The target was a GGDEF domain-containing protein from Aeromonas caviae.

Target sequence: KVCSRPDHLTRLPRRDILNQALLREHDYLMILDIDNFKSVNDTHGHGVGDLALVAFANHLKTNIRKGDVAIRWGGEEFIVLFKGMDDDKMMHHSTARLLERPLRIPELPAPITFSAGVTRIRDYLTVAEAVQLADDLLYHVKQHGKRNIAYYQGQTIRLVRDPGDNSAP

Starting minibinder: SEEQAREVEEYLRRIRELLERIRREGPDPETTRELYSVTNQLLLFVQGNDIRLSPEQREEVKRASEVGLELKDRFREEDRRRGRGR

Structure prediction before any mutation:
């Protein structure tokens, strides 16, 4: 495995650090996408978009545990690997904290929000399989109002936040 | 159980059909969407029932997931054009 260079802008690890050795039973993998990021770039310019990416990366780092891993997965997509959680209740609390904390920067009139999917890791899952499960949940959130986190309970999709809640982040 | 093993094999049979179609005719949004859906259903079934797949079955699922992720933009582009994916 070759050495991964951190992302220049956010200083987070890049996608190639996510390898089979990082995936362990009782971990959770979350894939996140900044809501309406194209609109931020189109309306406010790429400089402000970059500030939003940096702020989001810092938001992740300050709201996950020291042993957890945040990764810049793509342009506006991130992965968080939550290490060593016992059950869905711990996962729910950790993800709810990320979603509940407002993220604002002076350059934007509205808060930065995100959509995400999170899946439980089993020791037999490959990286691709884990990402696929989480990505499908992210896609579901994007089709159902954004600004939320989805997870599977059995084969049923559940949301961390009530979509009818109009509270600002 | 025998019922679970039969269901796993049914998922795998469908995955093989979809991958073969993609290989022969190239990807299209509907085939890709179905591959993604069937693969996710199998993964959830295996997870929910603590099923241990054989090494051959593991390799089939691994390949299906890799192909699905590589091609997912195809069916999501079609959904955007129809207003579903935003």
């Amino acid at each position: 495995k070759v050495c991964s260079r951190p992302d220049h802008l956010t200083r987070l690890p890049r996608r190639d650090i996510l390898n089979q050795a990082l995936l362990r039973e009782h971990d959770y993998l979350m894939i996140l996408d900044i809501d309406n990021f194209k609109s931020v770039n189109d309306t406010h310019g790429h400089g402000v978009g970059d500030l939003a990416l940096v702020a989001f990366a810092n938001h992740l780092k300050t709201n996950i545990r020291k042993g957890d891993v945040a990764i810049r997965w793509g342009g506006e997509e991130f992965i968080v690997l939550f290490k060593g959680m016992d059950d869905d209740k711990m996962m729910h609390h950790s993800t709810a904290r990320l979603l509940e904390r407002p993220l604002r920067i002076p350059e934007l009139p509205a808060p930065i929000t995100f959509s995400a999917g999170v899946t439980r890791i089993r020791d037999y899952l490959t990286v691709a399989e884990a990402v696929q499960l989480a990505d499908d949940l992210l896609y579901h959130v994007k089709q159902h109002g954004k600004r939320n986190i989805a997870y599977y309970q059995g084969q049923t999709i559940r949301l961390v936040r009530d979509p009818g809640d109009n509270s600002a982040p | 159980s025998e019922e679970q093993a039969r269901e796993v094999e049914e998922y795998l049979r469908r995955i093989r059909e979809l991958l073969e179609r993609i290989r022969r005719e190239g990807p299209d949004p509907e085939t890709t969407r179905e591959l993604y859906s069937v693969t996710n259903q199998l993964l959830l079934f295996v997870q929910g029932n603590d099923i241990r797949l054989s090494p051959e079955q593991r390799e089939e699922v691994k390949r299906a997931s890799e192909v699905g992720l590589e091609l997912k933009d195809r069916f999501r582009e079609e959904d955007r054009r129809r207003g579903r994916g935003r």

All structures and binding changes were computed predictions, not laboratory measurements.

## Mutant 1

For Y36→F/R58→V/G85→P, binding was expected to be far weaker than for the starting design, which remained the template. F36 lacked tyrosine's hydrogen bond to target D135, and P85 made no lasting contact. V58 gave up arginine's salt bridge to target E129 and hydrogen bond to the Y124 backbone. These polar losses may have contributed.

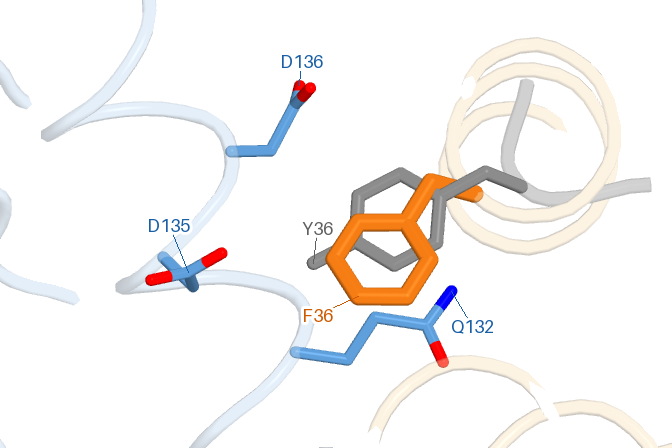
Y36→F beside target Q132, D135 and D136, with the old side chain gray, the new orange and target residues blue. Only one of the repeated predictions is pictured each time, with dashes for its possible hydrogen bonds; the text goes by what most predictions agree on, which may be fewer bonds.

## Mutant 2

T39→V/K62→H was a probable large impairment. V39 only grazed target Q132, against which threonine had packed, and binder S65 lost its hydrogen bond to Q132. H62 kept lysine's packing on target T126 and hydrogen-bonded to E129. Neither substitution could be blamed individually.

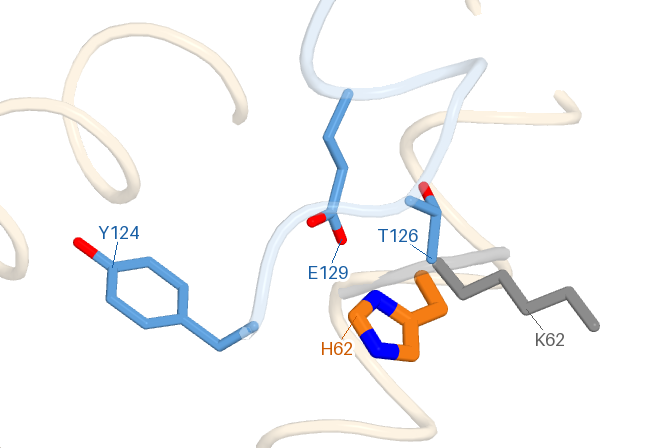
K62→H beside target Y124, T126 and E129.

## Mutant 3

The binder received T39→S/L44→E/L69→Q, and predicted binding declined sharply. No reliable pose emerged. T39 had rested on target Q132, L44 on L133 and Y152, and L69 on A128, V131 and Q132, so making both leucines polar plausibly undermined hydrophobic packing.

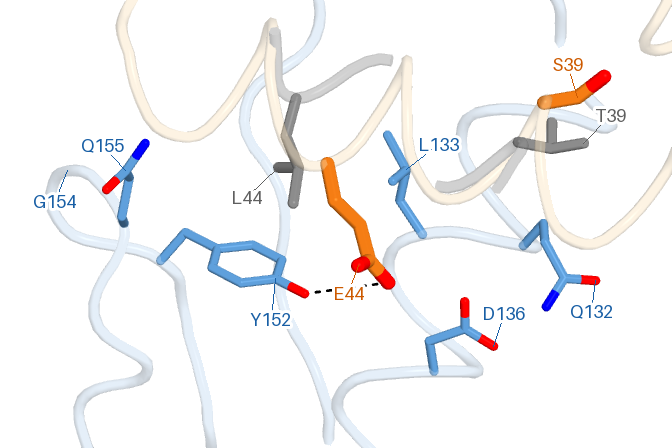
L44→E and T39→S near target Q132, L133 and Y152.

## Mutant 4

For N40→H/Q47→M/S65→A, we expected much weaker binding than the template's. M47 extended glutamine's packing on target R122 and Y124 to L125, but H40 and A65 both lost hydrogen bonds to Q132. The binder shifted and its L43 left target E129 and L133, perhaps because the histidine ring fitted poorly.

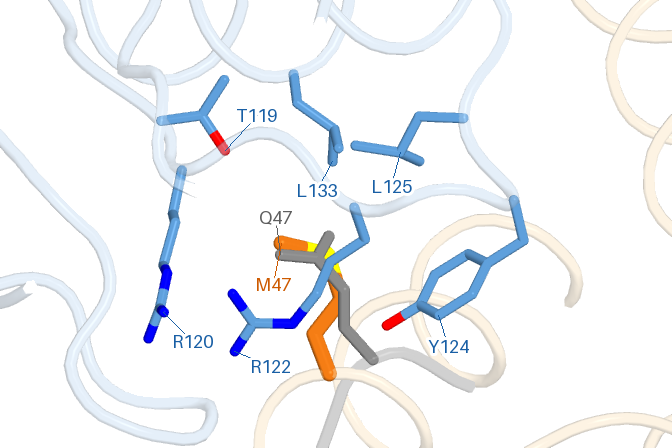
Q47→M beside target R122, Y124 and L125.

## Mutant 5

L69→F/G85→D was probably a wash, and the template stood. F69 still packed on target A128 and V131, trading Q132 for W73. Unlike glycine, D85 packed on target K38, but it also approached the like-charged E76.

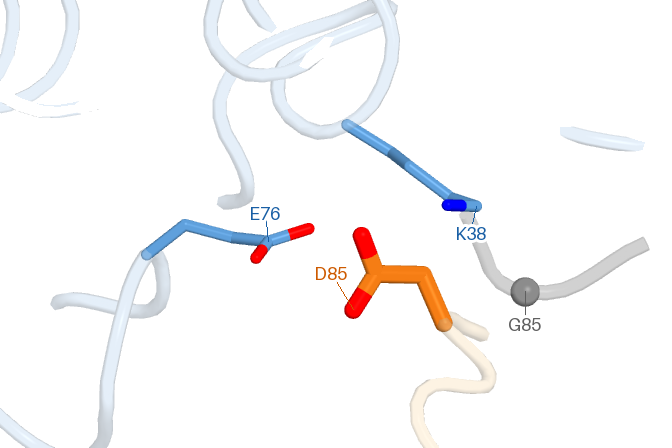
G85→D near target K38 and E76, with the old binder laid onto the new pose.

## Mutant 6

The binder received Y36→K. Predicted binding improved, and this mutant became the template. Lysine kept tyrosine's packing on target Q132 and D136 and replaced the hydrogen bond to D135 with a salt bridge, suggesting that positive charge suited this acidic patch. The pose also shifted, pairing binder K72 with target E77.

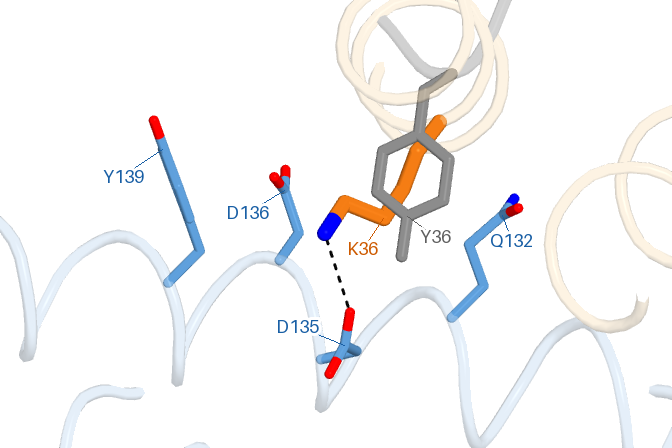
Y36→K beside target Q132, D135 and D136.

## Mutant 7

For G85→W, expected binding was on par with the template's, and the substitution was not kept. Neither residue held a steady target contact from this terminal loop position.

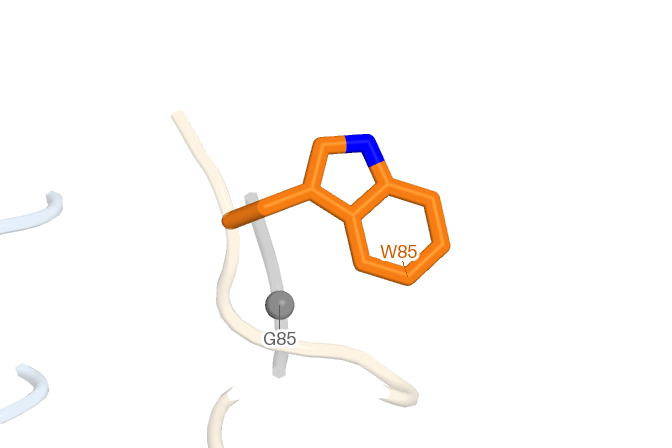
G85→W, with the old binder laid onto the new pose and no target residue close enough to draw.

## Mutant 8

K62→H/G85→W was a probable impairment. H62 packed on target T126, as lysine had, and added a backbone hydrogen bond with E129, while W85 remained unengaged. Since G85→W alone had been neutral, histidine was the likelier cause, although the contacts did not show why.

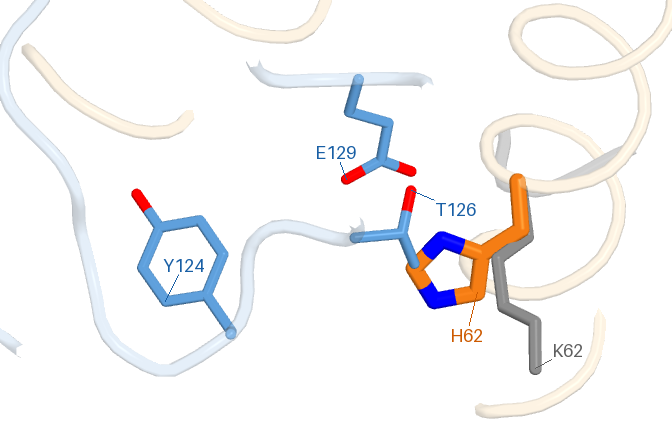
K62→H beside target Y124, T126 and E129.

## Mutant 9

The binder received S65→D, and predicted binding fell steeply. Serine had packed on target A128 and E129 and hydrogen-bonded to Q132. Aspartate kept only the E129 contact, placing negative charges side by side, so repulsion was a likely cause.

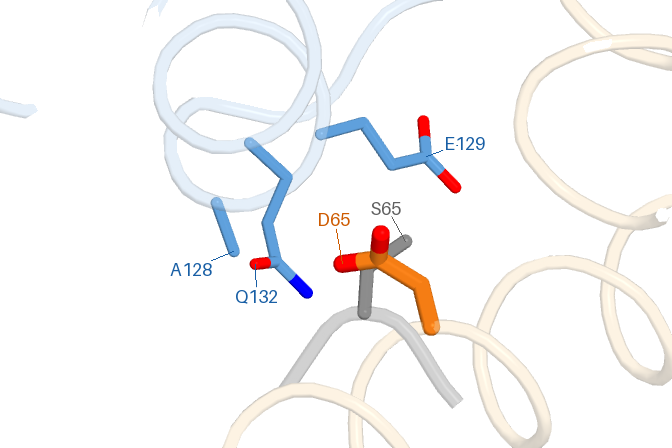
S65→D beside target A128, E129 and Q132.

## Mutant 10

For S65→Y/K72→N, we expected far weaker binding than the template's. The complex could not be modelled with confidence. Tyrosine may have been too bulky for serine's place against target A128 and E129, and neutral asparagine could not reproduce lysine's salt bridges to target E77 and D135.

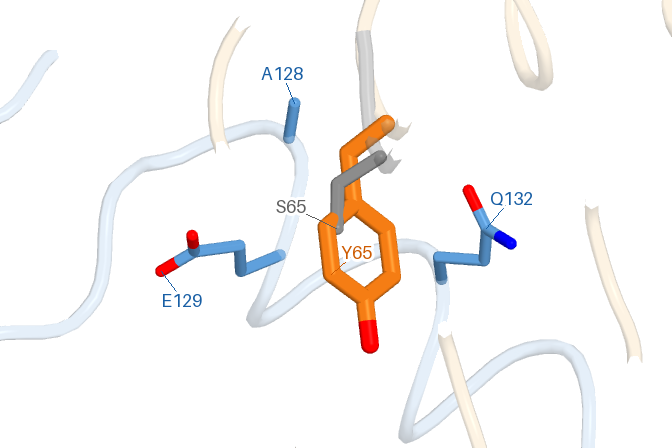
S65→Y beside target A128, E129 and Q132.

## Mutant 11

L43→W was predicted to impair binding. Leucine had packed on target E129 and L133, whereas tryptophan lay against Y124, L125 and E129. Binder L44 also lost target L133, suggesting that the large ring disrupted the fit around that hydrophobic residue.

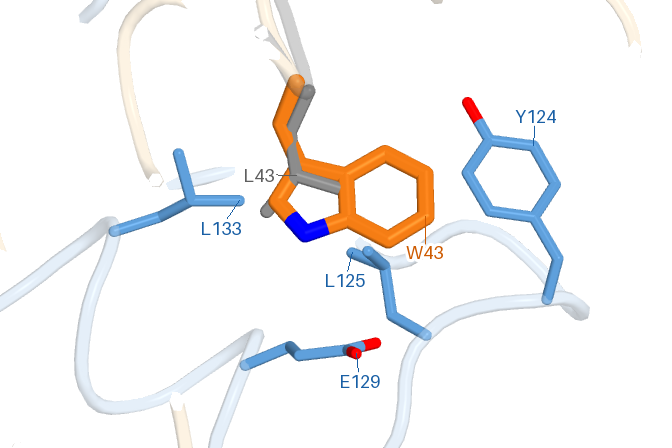
L43→W among target Y124, L125, E129 and L133.

## Mutant 12

The binder received Q41→M/L43→F/D73→L, with a large predicted decline. M41 lost glutamine's glancing contact with target Q155. F43 left target E129 and L133 for L125, again suggesting a poor aromatic fit. L73 packed on target R15 and W73 but forfeited aspartate's salt bridge to R15.

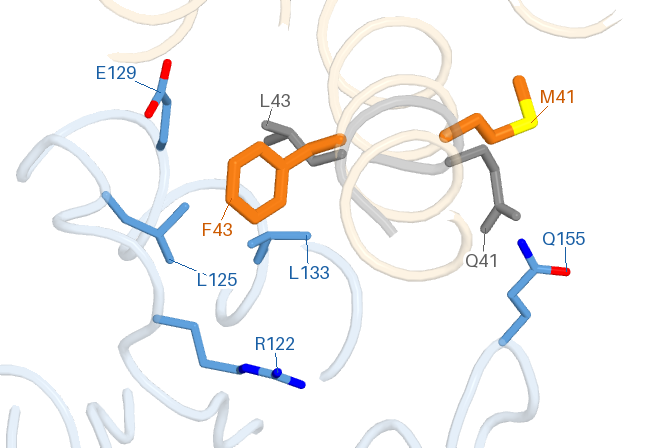
L43→F and Q41→M near target L125, E129, L133 and Q155.

## Mutant 13

For R33→V/K36→R, binding was expected to be much weaker than the template's. V33 lost arginine's packing on target Y139. R36 preserved the salt bridge to target D135 but no longer packed on D136. These modest changes did not readily explain so large a drop.

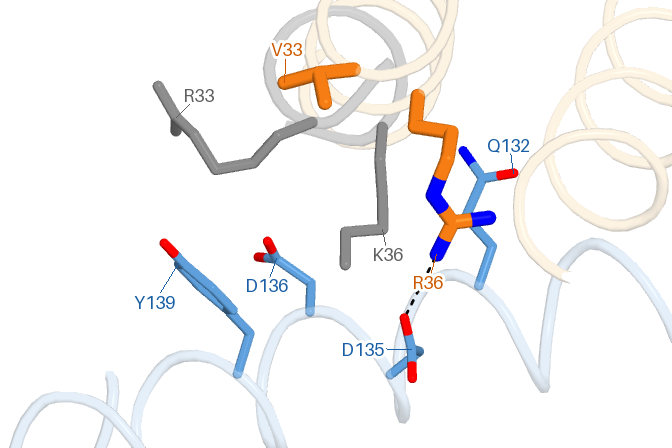
K36→R and R33→V near target Q132, D135, D136 and Y139.

## Mutant 14

Q47→M/G48→N/S65→A was a probable improvement and became the template. M47 packed across target R122, Y124 and L125, a surface suited to a flexible nonpolar chain. N48 hydrogen-bonded to the backbone of target G154, where glycine had made no steady contact. A65 stayed against target A128 and E129 without serine's bond to Q132.

Mutant 4 had shared Q47→M/S65→A, which cast suspicion on its N40→H, although it had also lacked K36 and N48.

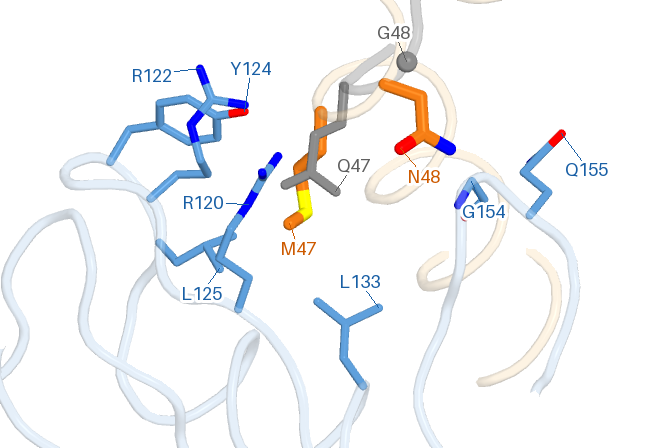
Q47→M and G48→N beside target R122, Y124, L125 and G154.

## Mutant 15

The binder received T39→L/L43→W/R84→N, and predicted binding dropped greatly. L39, like threonine, only brushed target Q132, and N84 gained just a marginal contact with target K38. W43 again exchanged target L133 for Y124 and L125 while binder L44 lost L133, echoing mutant 11.

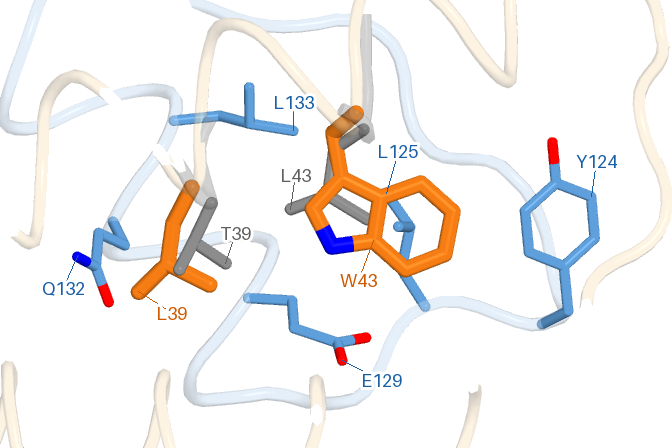
L43→W and T39→L near target Y124, L125, Q132 and L133.

## Mutant 16

For G68→S, we expected binding similar to the template's, which was retained. Serine turned glycine's faint contact with target Q132 into a hydrogen bond, without apparent benefit.

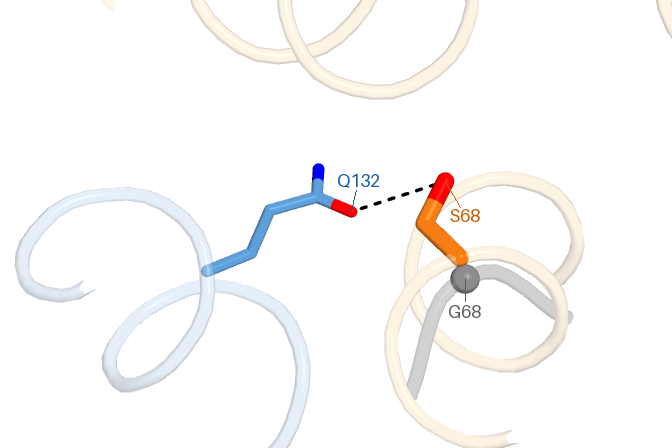
G68→S beside target Q132.

## Mutant 17

K62→H/G85→W was predicted to improve binding and became the template. H62 added hydrogen bonds with target T126 and E129 to lysine's packing. W85, where glycine had been unengaged, now packed on target D33, L138, Y139 and K142 and hydrogen-bonded to D33, as suits a broad ring with a donor group.

The same pair had lowered predicted binding in mutant 8, so its value apparently depended on the intervening Q47→M/G48→N/S65→A.

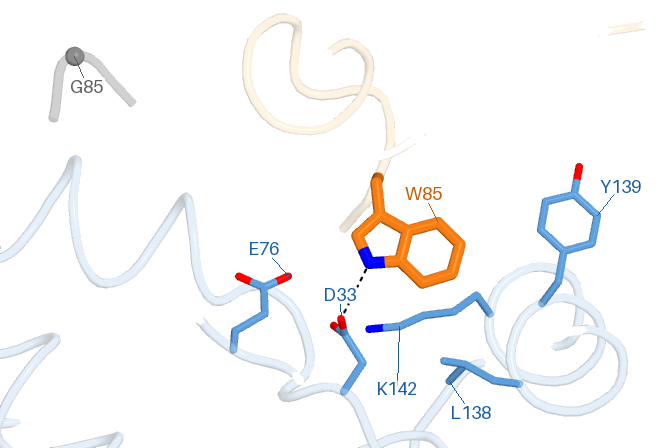
G85→W among target D33, L138, Y139 and K142, with the old binder laid onto the new pose.

## Mutant 18

The binder received A65→S/G68→A/K72→Y, with a large predicted decline. S65 lost alanine's packing on target A128, and A68, like glycine, scarcely met Q132. Y72 gave up the salt bridge to target D135, and binder R80 lost its bridge to target D33. Weaker charge pairing was a plausible cause.

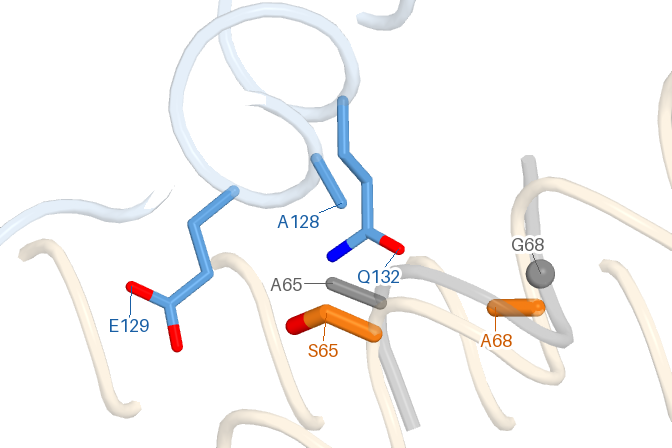
A65→S and G68→A near target A128, E129 and Q132.

## Final design and target preferences

Mutant 17 was the best overall, carrying Y36→K/Q47→M/G48→N/K62→H/S65→A/G85→W. Its interface was modelled confidently, and its predicted binding far exceeded the starting design's.

Final sequence: SEEQAREVEEYLRRIRELLERIRREGPDPETTRELKSVTNQLLLFVMNNDIRLSPEQREEVHRAAEVGLELKDRFREEDRRRGRWR

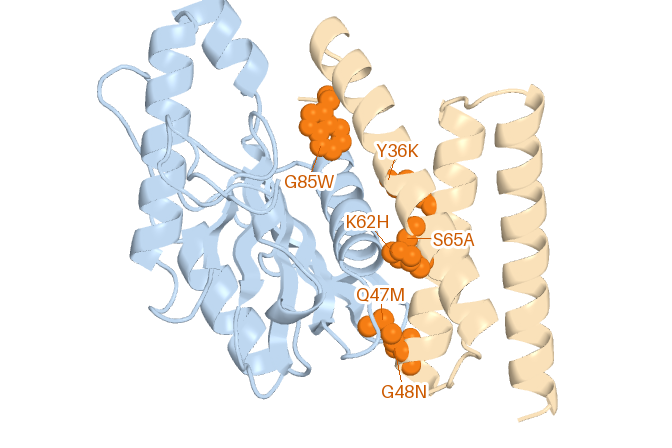
The final complex, with the target pale blue, the binder pale orange and side chains that differ from the start as orange spheres.

The predictions favored a closely fitted nonpolar center: binder L43 and L44 on target L133, M47 across target R122, Y124 and L125, and L69 on target A128 and V131. Binder position 65 suited a small, uncharged residue.

Around this center, they favored positive side chains facing target acids: binder K36, K72 and R76 at D135, R58 at E129, and R80 at D33, E76 and E77. Binder D50 and D73 met target R122 and R15, while binder N40 and N48 hydrogen-bonded to target Q132 and G154. H62 and W85 were favored together only on the later template. Of the retained substitutions, only Y36→K gave a predicted gain in isolation.

The clearest choices to avoid were tryptophan at binder position 43 and aspartate at 65. Phenylalanine at 43, tyrosine at 65, histidine at 40, polar residues at 44 and 69, and loss of charge at 58 or 72 were also disfavored, though only in combination with other substitutions.